A nanobody against a Balneolaceae response regulator

The starting design was a 112-residue nanobody (VHH), modelled against a response regulator from Balneolaceae. It sat on a largely helical patch of the target and its neighbouring loops, using all three CDRs and part of its framework. Every structure and outcome here was computed, and none rests on a binding measurement. Residues are numbered sequentially along each chain, with no antibody numbering scheme.

Target sequence, possibly one domain of the full protein: MSAQAKKILLVEDEEMTARLIIYRLKSLGYEAFHSKDGVNGLKKIRELQPDLVVLDVMLPGKSGFEILQELQEDDFIDERSIKVIMLSNKKRVEDVSRGFNLGAMEYVPKPFKMDEFLLRLNRVLNQ

Starting nanobody: EVQLVESGGGLVQAGGSLRLSCVASGINVEDNFLAWYRQPPGNERDWVATIGEDFLDYADSVKGRFTVSRDNAKNTLYLQMNSLEPEDTATYYCWDWDNQIWGQGTLVTVSS

Computed backbone of the complex, before any changes:
């Protein structure tokens, strides 16, 4: 009957970017959730166990890298195969490499085109 | 080179209205996600409203009082502000999300 909607958590402190991404995800049929800081973002990952997290690097509280590091070390999170896309204006090779080394499946630099971002997200979710 | 130039700010009495303009160059206003932000004195920039192709949303504090629109022929984004309150006093900025470019801002002062 109804298809089960994928759950996507966005951790992003910039309100306009967050509202736009959430709007587009919902319009495509995803169940989309938002947290505006890293501490509550990590708590929400544990509570929701989303299929995918879109994670900004520069966040109040815990950075996106700190969140990834904790997720990589947490047996609970690792067993749930939670997928991660980093979203960041940090473009240096060492920052990008750090994201992938911490388990991100994609690293999307800002600024980005919404349609390209959504294509990458869909690819990650359906891999 | 993308440029955004705001105008229309000024002094207005509480309960009054103003219309701000943001004239764009280097983009077409119909193609991009464009936003209004405001920075009250001594505070951070707060999001006000965003318009895009099939998207229009407002901050809760301005819903029902502010309206965003575009004039594609003039390549201009507008912010119609009605029922102004002293708390609306701020420098108002136009922002192009796609290019991450800010305008210079226009000051709105609402007196009681």
């Amino acid at each position: 009957m109804s298809a089960q909607a994928k759950k996507i958590l966005l951790v992003e402190d910039e309100e306009m970017t967050a509202r736009l991404i959430i709007y587009r995800l919902k319009s495509l049929g995803y169940e989309a959730f938002h947290s505006k800081d890293g501490v509550n973002g990590l708590k929400k990952i544990r509570e929701l166990q989303p299929d995918l997290v879109v994670l900004d690097v520069m966040l109040p509280g815990k950075s996106g890298f700190e969140i990834l590091q904790e997720l990589q070390e947490d047996d609970f999170i690792d067993e749930r195969s939670i997928k991660v896309i980093m979203l960041s204006n940090k473009k240096r090779v060492e920052d990008v490499s750090r994201g992938f080394n911490l388990g991100a499946m994609e690293y999307v630099p800002k600024p980005f085109k919404m349609d390209e971002f959504l294509l990458r997200l869909n690819r990650v979710l359906n891999q | 080179e993308v440029q955004l130039v705001e105008s229309g700010g000024g002094l207005v009495q509480a309960g009054g209205s103003l219309r701000l303009s943001c004239v764009a160059s280097g983009i077409n206003v119909e193609d991009n996600f464009l936003a209004w932000y405001r920075q009250p004195p001594g505070n951070e920039r707060d999001w006000v409203a965003t318009i895009g192709e099939d998207f229009l949303d407002y901050a809760d504090s301005v819903k029902g009082r502010f309206t965003v629109s575009r004039d594609n022929a003039k390549n201009t984004l507008y912010l119609q502000m009605n029922s102004l309150e002293p708390e609306d006093t701020a420098t108002y900025y136009c922002w192009d999300w796609d290019n991450q470019i800010w305008g210079q801002g226009t000051l709105v002062t609402v007196s009681s």

The target's M16 lay at the centre of the site, surrounded by the binder's A35, Y37, W47, T50, W95 and W97. Nearby, the binder's F33, F55 and W97 covered the target's L20. Polar contacts included a hydrogen bond from the binder's Y37 to the target's E14 and a salt bridge from the binder's D57 to the target's R19, which also lay close to the like-charged K63 of the binder. CDR3 reached the target loop around P111. Each design below was made from the current lead, initially the starting design, and all changes were in the binder.

With the starting design as the baseline, W97L lowered predicted affinity. The CDR3 tryptophan had packed against the target's M16, L20, F112 and M114 and donated a hydrogen bond to its T17. The variant could not be placed with confidence. Leucine is hydrophobic too, but it is probably too small to span those residues, and its side chain cannot form a hydrogen bond.

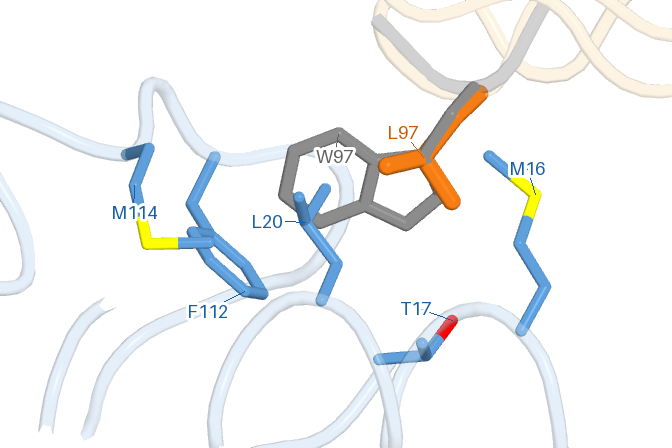
W97L laid onto the earlier pose, with the old side chain in gray, the new one in orange and the target's M16, T17, L20, F112 and M114 in blue. Here and below, any dashes link polar atoms that lie close in one sampled model; the text goes by what most predictions agree on, which may be fewer bonds.

With W97Y present, the binder's hold on the target was expected to loosen. Again no reliable pose emerged. Tyrosine keeps an aromatic ring and a hydrogen-bond donor, so the two results together suggested that the site depends on the breadth of the indole and the placement of its NH. W97 stayed.

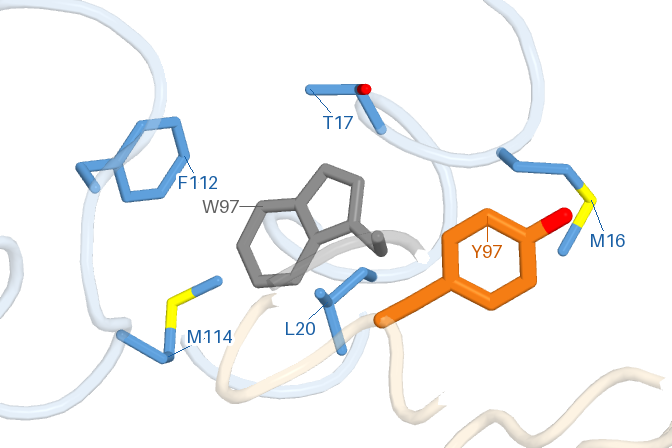
W97Y beside the target's M16, T17, L20, F112 and M114.

The N99D variant was compared with the current lead, and its predicted binding was judged about equivalent. This CDR3 asparagine had made no consistent contact with the target, so there may have been little to lose. The variant's pose was uncertain, and the change was not kept.

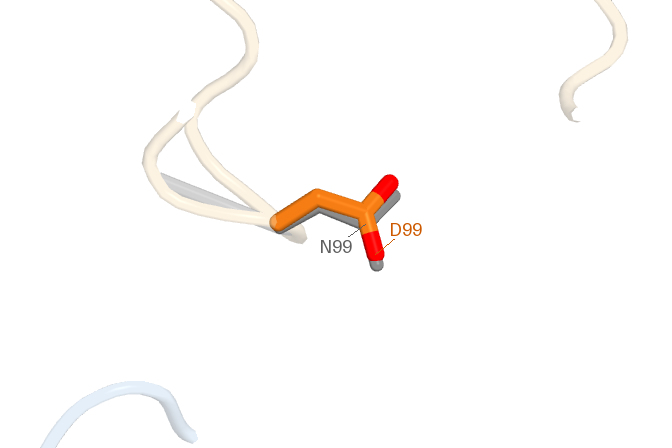
N99D laid onto the earlier pose, with no target residue near enough to be drawn.

Against the current lead, D98Y was predicted to make a poorer binder. The CDR3 aspartate had only grazed the target's P111, and the variant had no dependable pose. Such a faint contact did not explain the loss, though a bulky, neutral ring may be a poor replacement for a small acid in this loop.

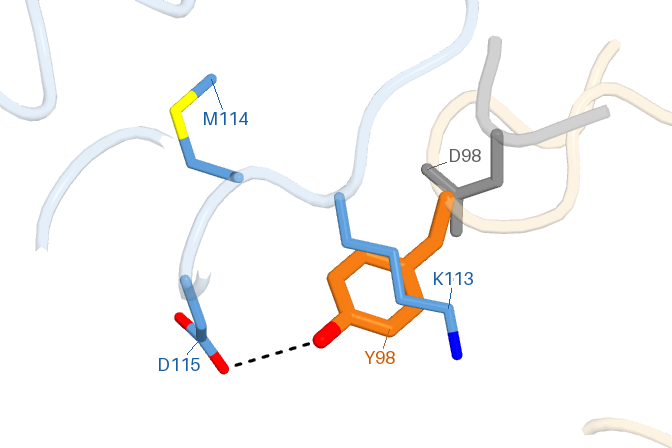
D98Y near the target's K113, M114 and D115.

F55R lowered computed affinity relative to the current lead. In CDR2, the phenylalanine had lain against the target's R19, L20 and Y23. The arginine variant could not be positioned reliably. It plausibly suffered both from losing a flat, hydrophobic ring and from bringing a positive charge close to the target's R19.

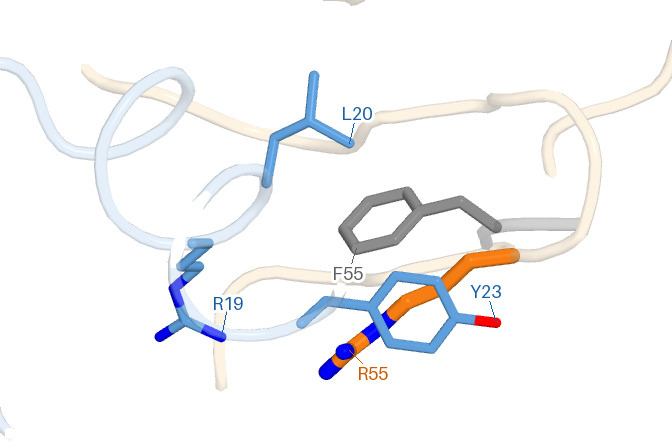
F55R laid onto the earlier pose, with the target's R19, L20 and Y23.

With A35Y in place, the modelled hold on the target weakened. The CDR1 alanine had been one of the residues enclosing the target's M16, and the variant yielded no convincing pose. A tyrosine here would probably fill space that the methionine needs.

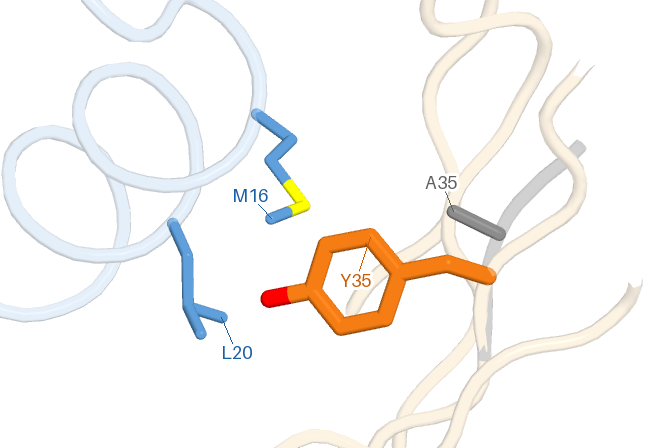
A35Y with the target's M16 and L20.

The T50Y variant was set against the current lead, and its predicted binding was judged worse. This CDR2 threonine had also touched the target's M16. No trustworthy pose was found, but the likely reading was the same as at position 35: a short side chain leaves room for the methionine, and a large ring crowds it.

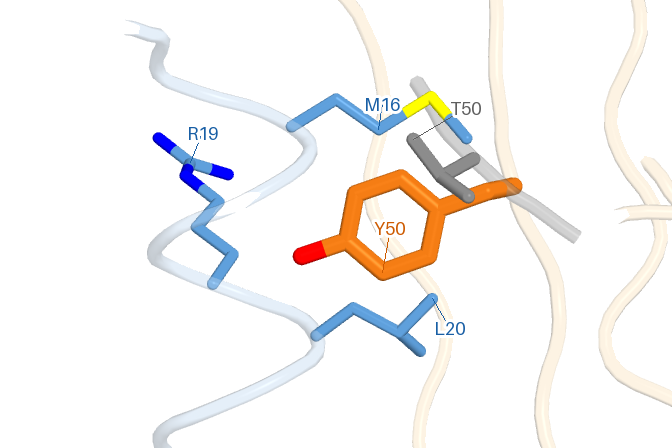
T50Y with the target's M16, R19 and L20.

D57N was predicted to leave the nanobody a weaker binder than the current lead. The CDR2 aspartate had formed the salt bridge with the target's R19, and the variant's placement was unresolved. Asparagine is nearly the same size but neutral, which pointed to the charge as the useful feature.

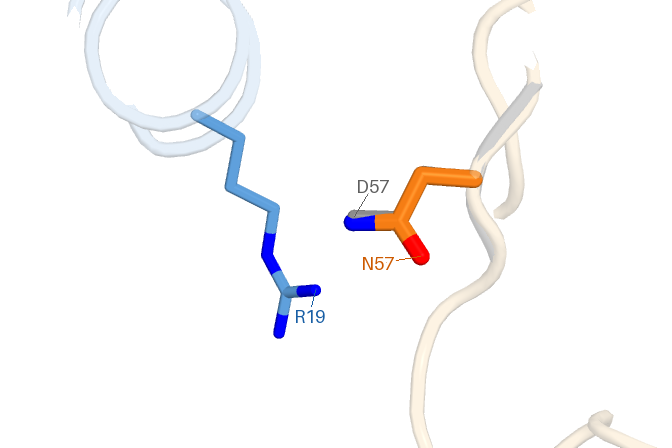
D57N laid onto the earlier pose, next to the target's R19.

Taking the current lead as the baseline, D54Y reduced predicted affinity. This CDR2 position had made a backbone hydrogen bond with the target's Y23, and the variant gave no firm pose. A backbone bond can in principle survive a new side chain, so the contacts left the result unexplained. The aspartate may help to shape the loop.

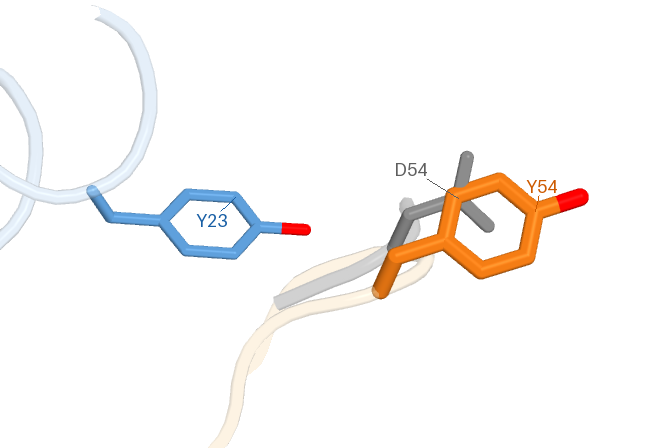
D54Y beside the target's Y23.

With F33Y present, the binder's hold was expected to tighten. The CDR1 phenylalanine had packed on the target's L20. Tyrosine kept that contact and added a hydrogen bond to the target's R24. The position appeared to lie where a hydrophobic patch meets a polar rim, which suits a ring tipped with a hydroxyl. This design became the current lead.

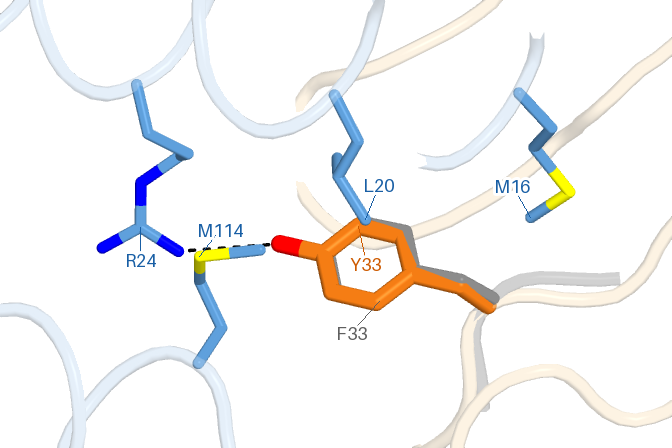
F33Y with the target's M16, L20, R24 and M114.

The Q100D variant was compared with the new lead, and its predicted binding was judged far better. In CDR3, both glutamine and aspartate rested on the target's P111. The new contact appeared two residues away, where the binder's D98 formed a salt bridge with the target's K113. The shorter, acidic side chain may have let the loop settle differently, or made it more attractive to the lysine. The current lead now carried F33Y/Q100D.

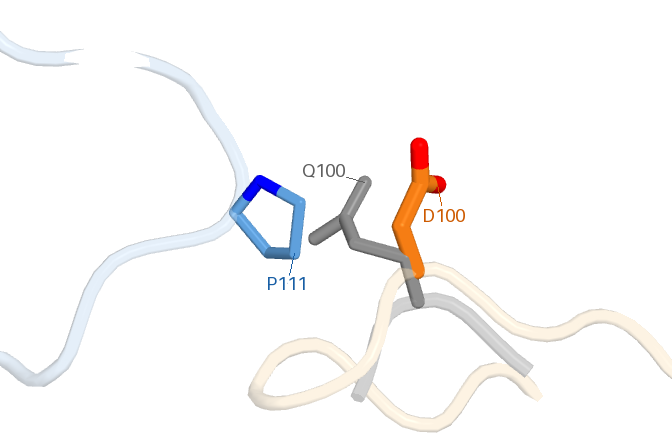
Q100D against the target's P111.

Tried again on this lead, D57N was predicted to make a far poorer binder. The change removed the charge that paired with the target's R19, and once more the variant could not be placed confidently. The gains in CDR1 and CDR3 apparently could not stand in for that salt bridge.

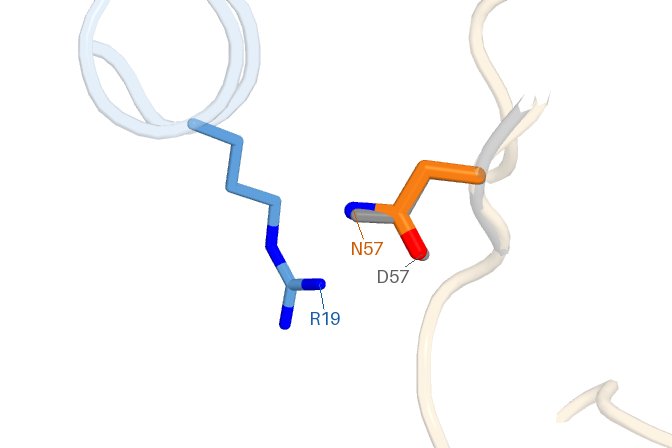
D57N laid onto the preceding lead's pose, with the target's R19.

With the current lead as the baseline, the reversion Y33F sharply lowered computed affinity. The tyrosine had packed on the target's L20 and hydrogen-bonded to its R24, whereas the phenylalanine variant had no reliable pose. The two side chains differ only by a hydroxyl, so this supported the idea that the bond to R24 mattered, even with D100 present.

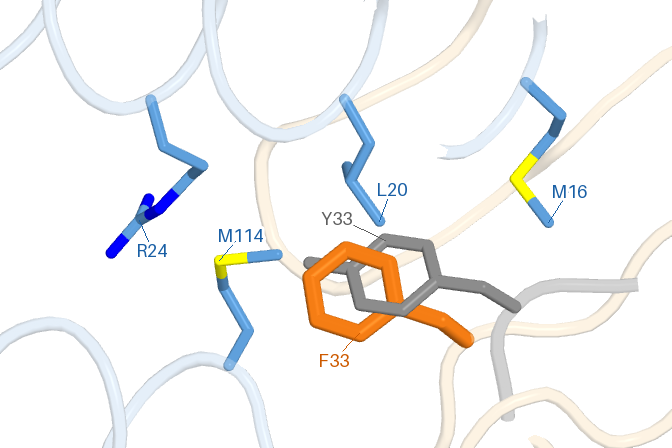
Y33F with the target's M16, L20, R24 and M114.

With F55Y in place, the modelled hold on the target strengthened. The new ring still lay against the target's L20 and Y23, but it no longer packed on R19 and made no new hydrogen bond. The contacts therefore did not explain the gain, although a more polar ring tip might be more comfortable at the edge of the interface. The change was kept, making the current lead F33Y/F55Y/Q100D.

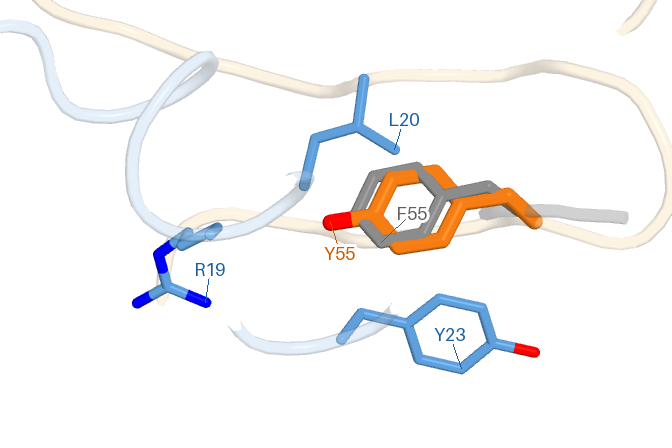
F55Y with the target's R19, L20 and Y23.

The D98N variant was weighed against this lead, and its predicted binding was judged worse. The salt bridge to the target's K113 disappeared, and the asparagine only brushed its P111. The binder's Y33 also lost its hydrogen bond to the target's R24. Removing the charge seemed to cost both the local ion pair and some of the fit elsewhere.

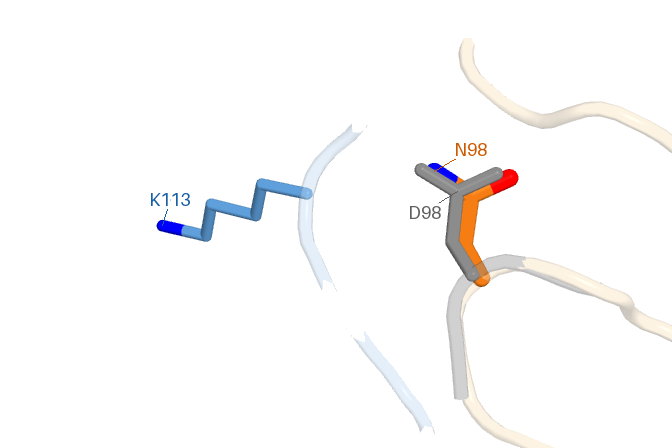
D98N near the target's K113.

Against the current lead, a repeat of A35Y was predicted to leave a much poorer binder. The alanine had still been in contact with the target's M16, and the tyrosine variant again lacked a credible pose. The changes made elsewhere had apparently opened no extra room around the methionine.

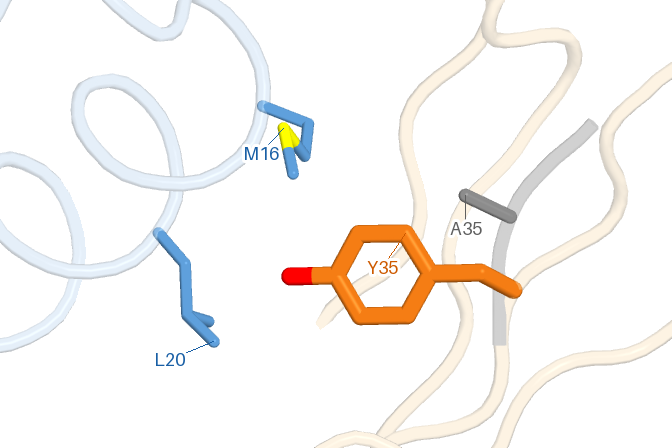
A35Y in the updated binder, with the target's M16 and L20.

Y33V greatly lowered predicted affinity from the lead's baseline. Valine still touched the target's L20 but could not hydrogen-bond to its R24. The binder's Y37 also lost its packing on the target's M16, and the binder's D98 lost its salt bridge with K113. As with phenylalanine, hydrophobic character alone seemed insufficient at this position.

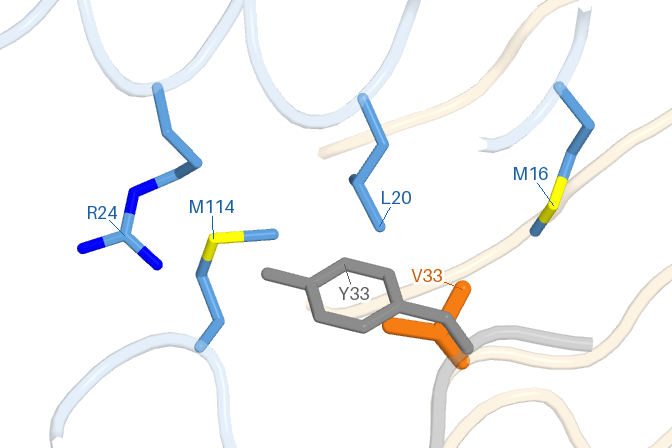
Y33V with the target's M16, L20, R24 and M114.

With D98P present, the binder's hold was expected to loosen considerably. Proline gave up the salt bridge to the target's K113 and packed on its P111 and F112 instead. The binder's Y55 gained contact with the target's R19, and its W97 with T17. However, the binder's A35 and Y37 both came away from the target's M16, Y37 lost its hydrogen bond to E14, and the binder's E53 ended up near the like-charged D115 of the target. The rigid proline may have reshaped CDR3 and shifted the whole binder, trading central contacts for peripheral ones.

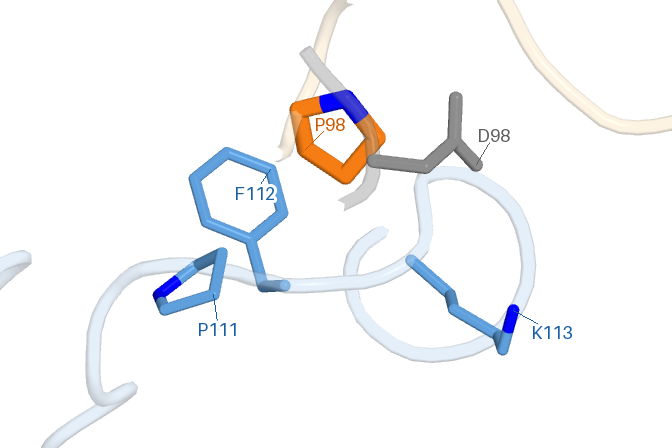
D98P with the target's P111, F112 and K113.

The T50Y variant was remade on the current lead, and its predicted binding was judged far worse. The threonine had kept its contact with the target's M16, while the tyrosine variant once more had no settled pose. Crowding around the methionine remained the likeliest cause.

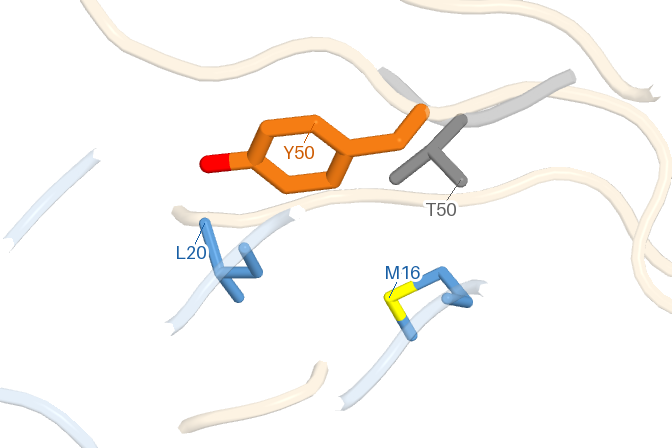
T50Y in the updated binder, with the target's M16 and L20.

The best design overall was F33Y/F55Y/Q100D. It was predicted to bind far better than the starting design, and its interface was modelled with confidence.

Final nanobody: EVQLVESGGGLVQAGGSLRLSCVASGINVEDNYLAWYRQPPGNERDWVATIGEDYLDYADSVKGRFTVSRDNAKNTLYLQMNSLEPEDTATYYCWDWDNDIWGQGTLVTVSS

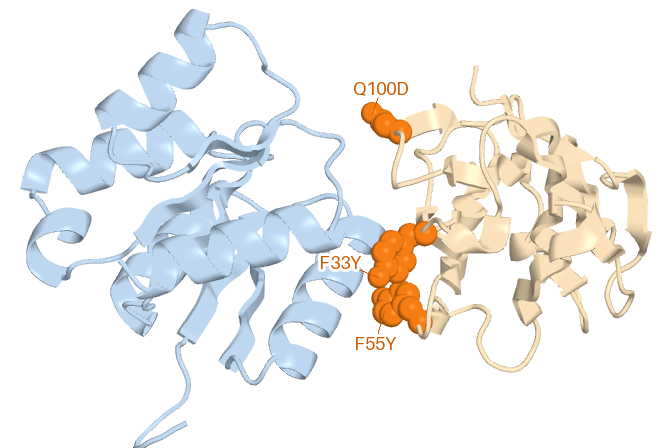
The whole final complex, with the target in pale blue, the binder in pale orange and the side chains changed by F33Y/F55Y/Q100D as orange spheres.

Taken together, the predictions favored a binder that encloses the target's M16 without crowding it. That meant small side chains at binder positions 35 and 50, alongside the aromatic Y37, W47 and W95, which contacted the methionine but were never varied. Position 97 called for tryptophan, which reached the target's M16, L20, F112 and M114 while hydrogen-bonding to its T17. Tyrosine was preferred at both 33 and 55, the first covering the target's L20 and bonding to R24, the second lying on L20 and Y23.

Around that core, the predictions favored aspartates at binder positions 57 and 98, paired with the target's R19 and K113. They also favored aspartate over glutamine at 100, beside the target's P111, and over tyrosine at 54, while adding one at 99 made no clear difference. The changes they argued against were large rings at 35 or 50, smaller side chains at 97, loss of the hydroxyl at 33, a positive charge at 55, and neutral replacements for the acids at 57 and 98.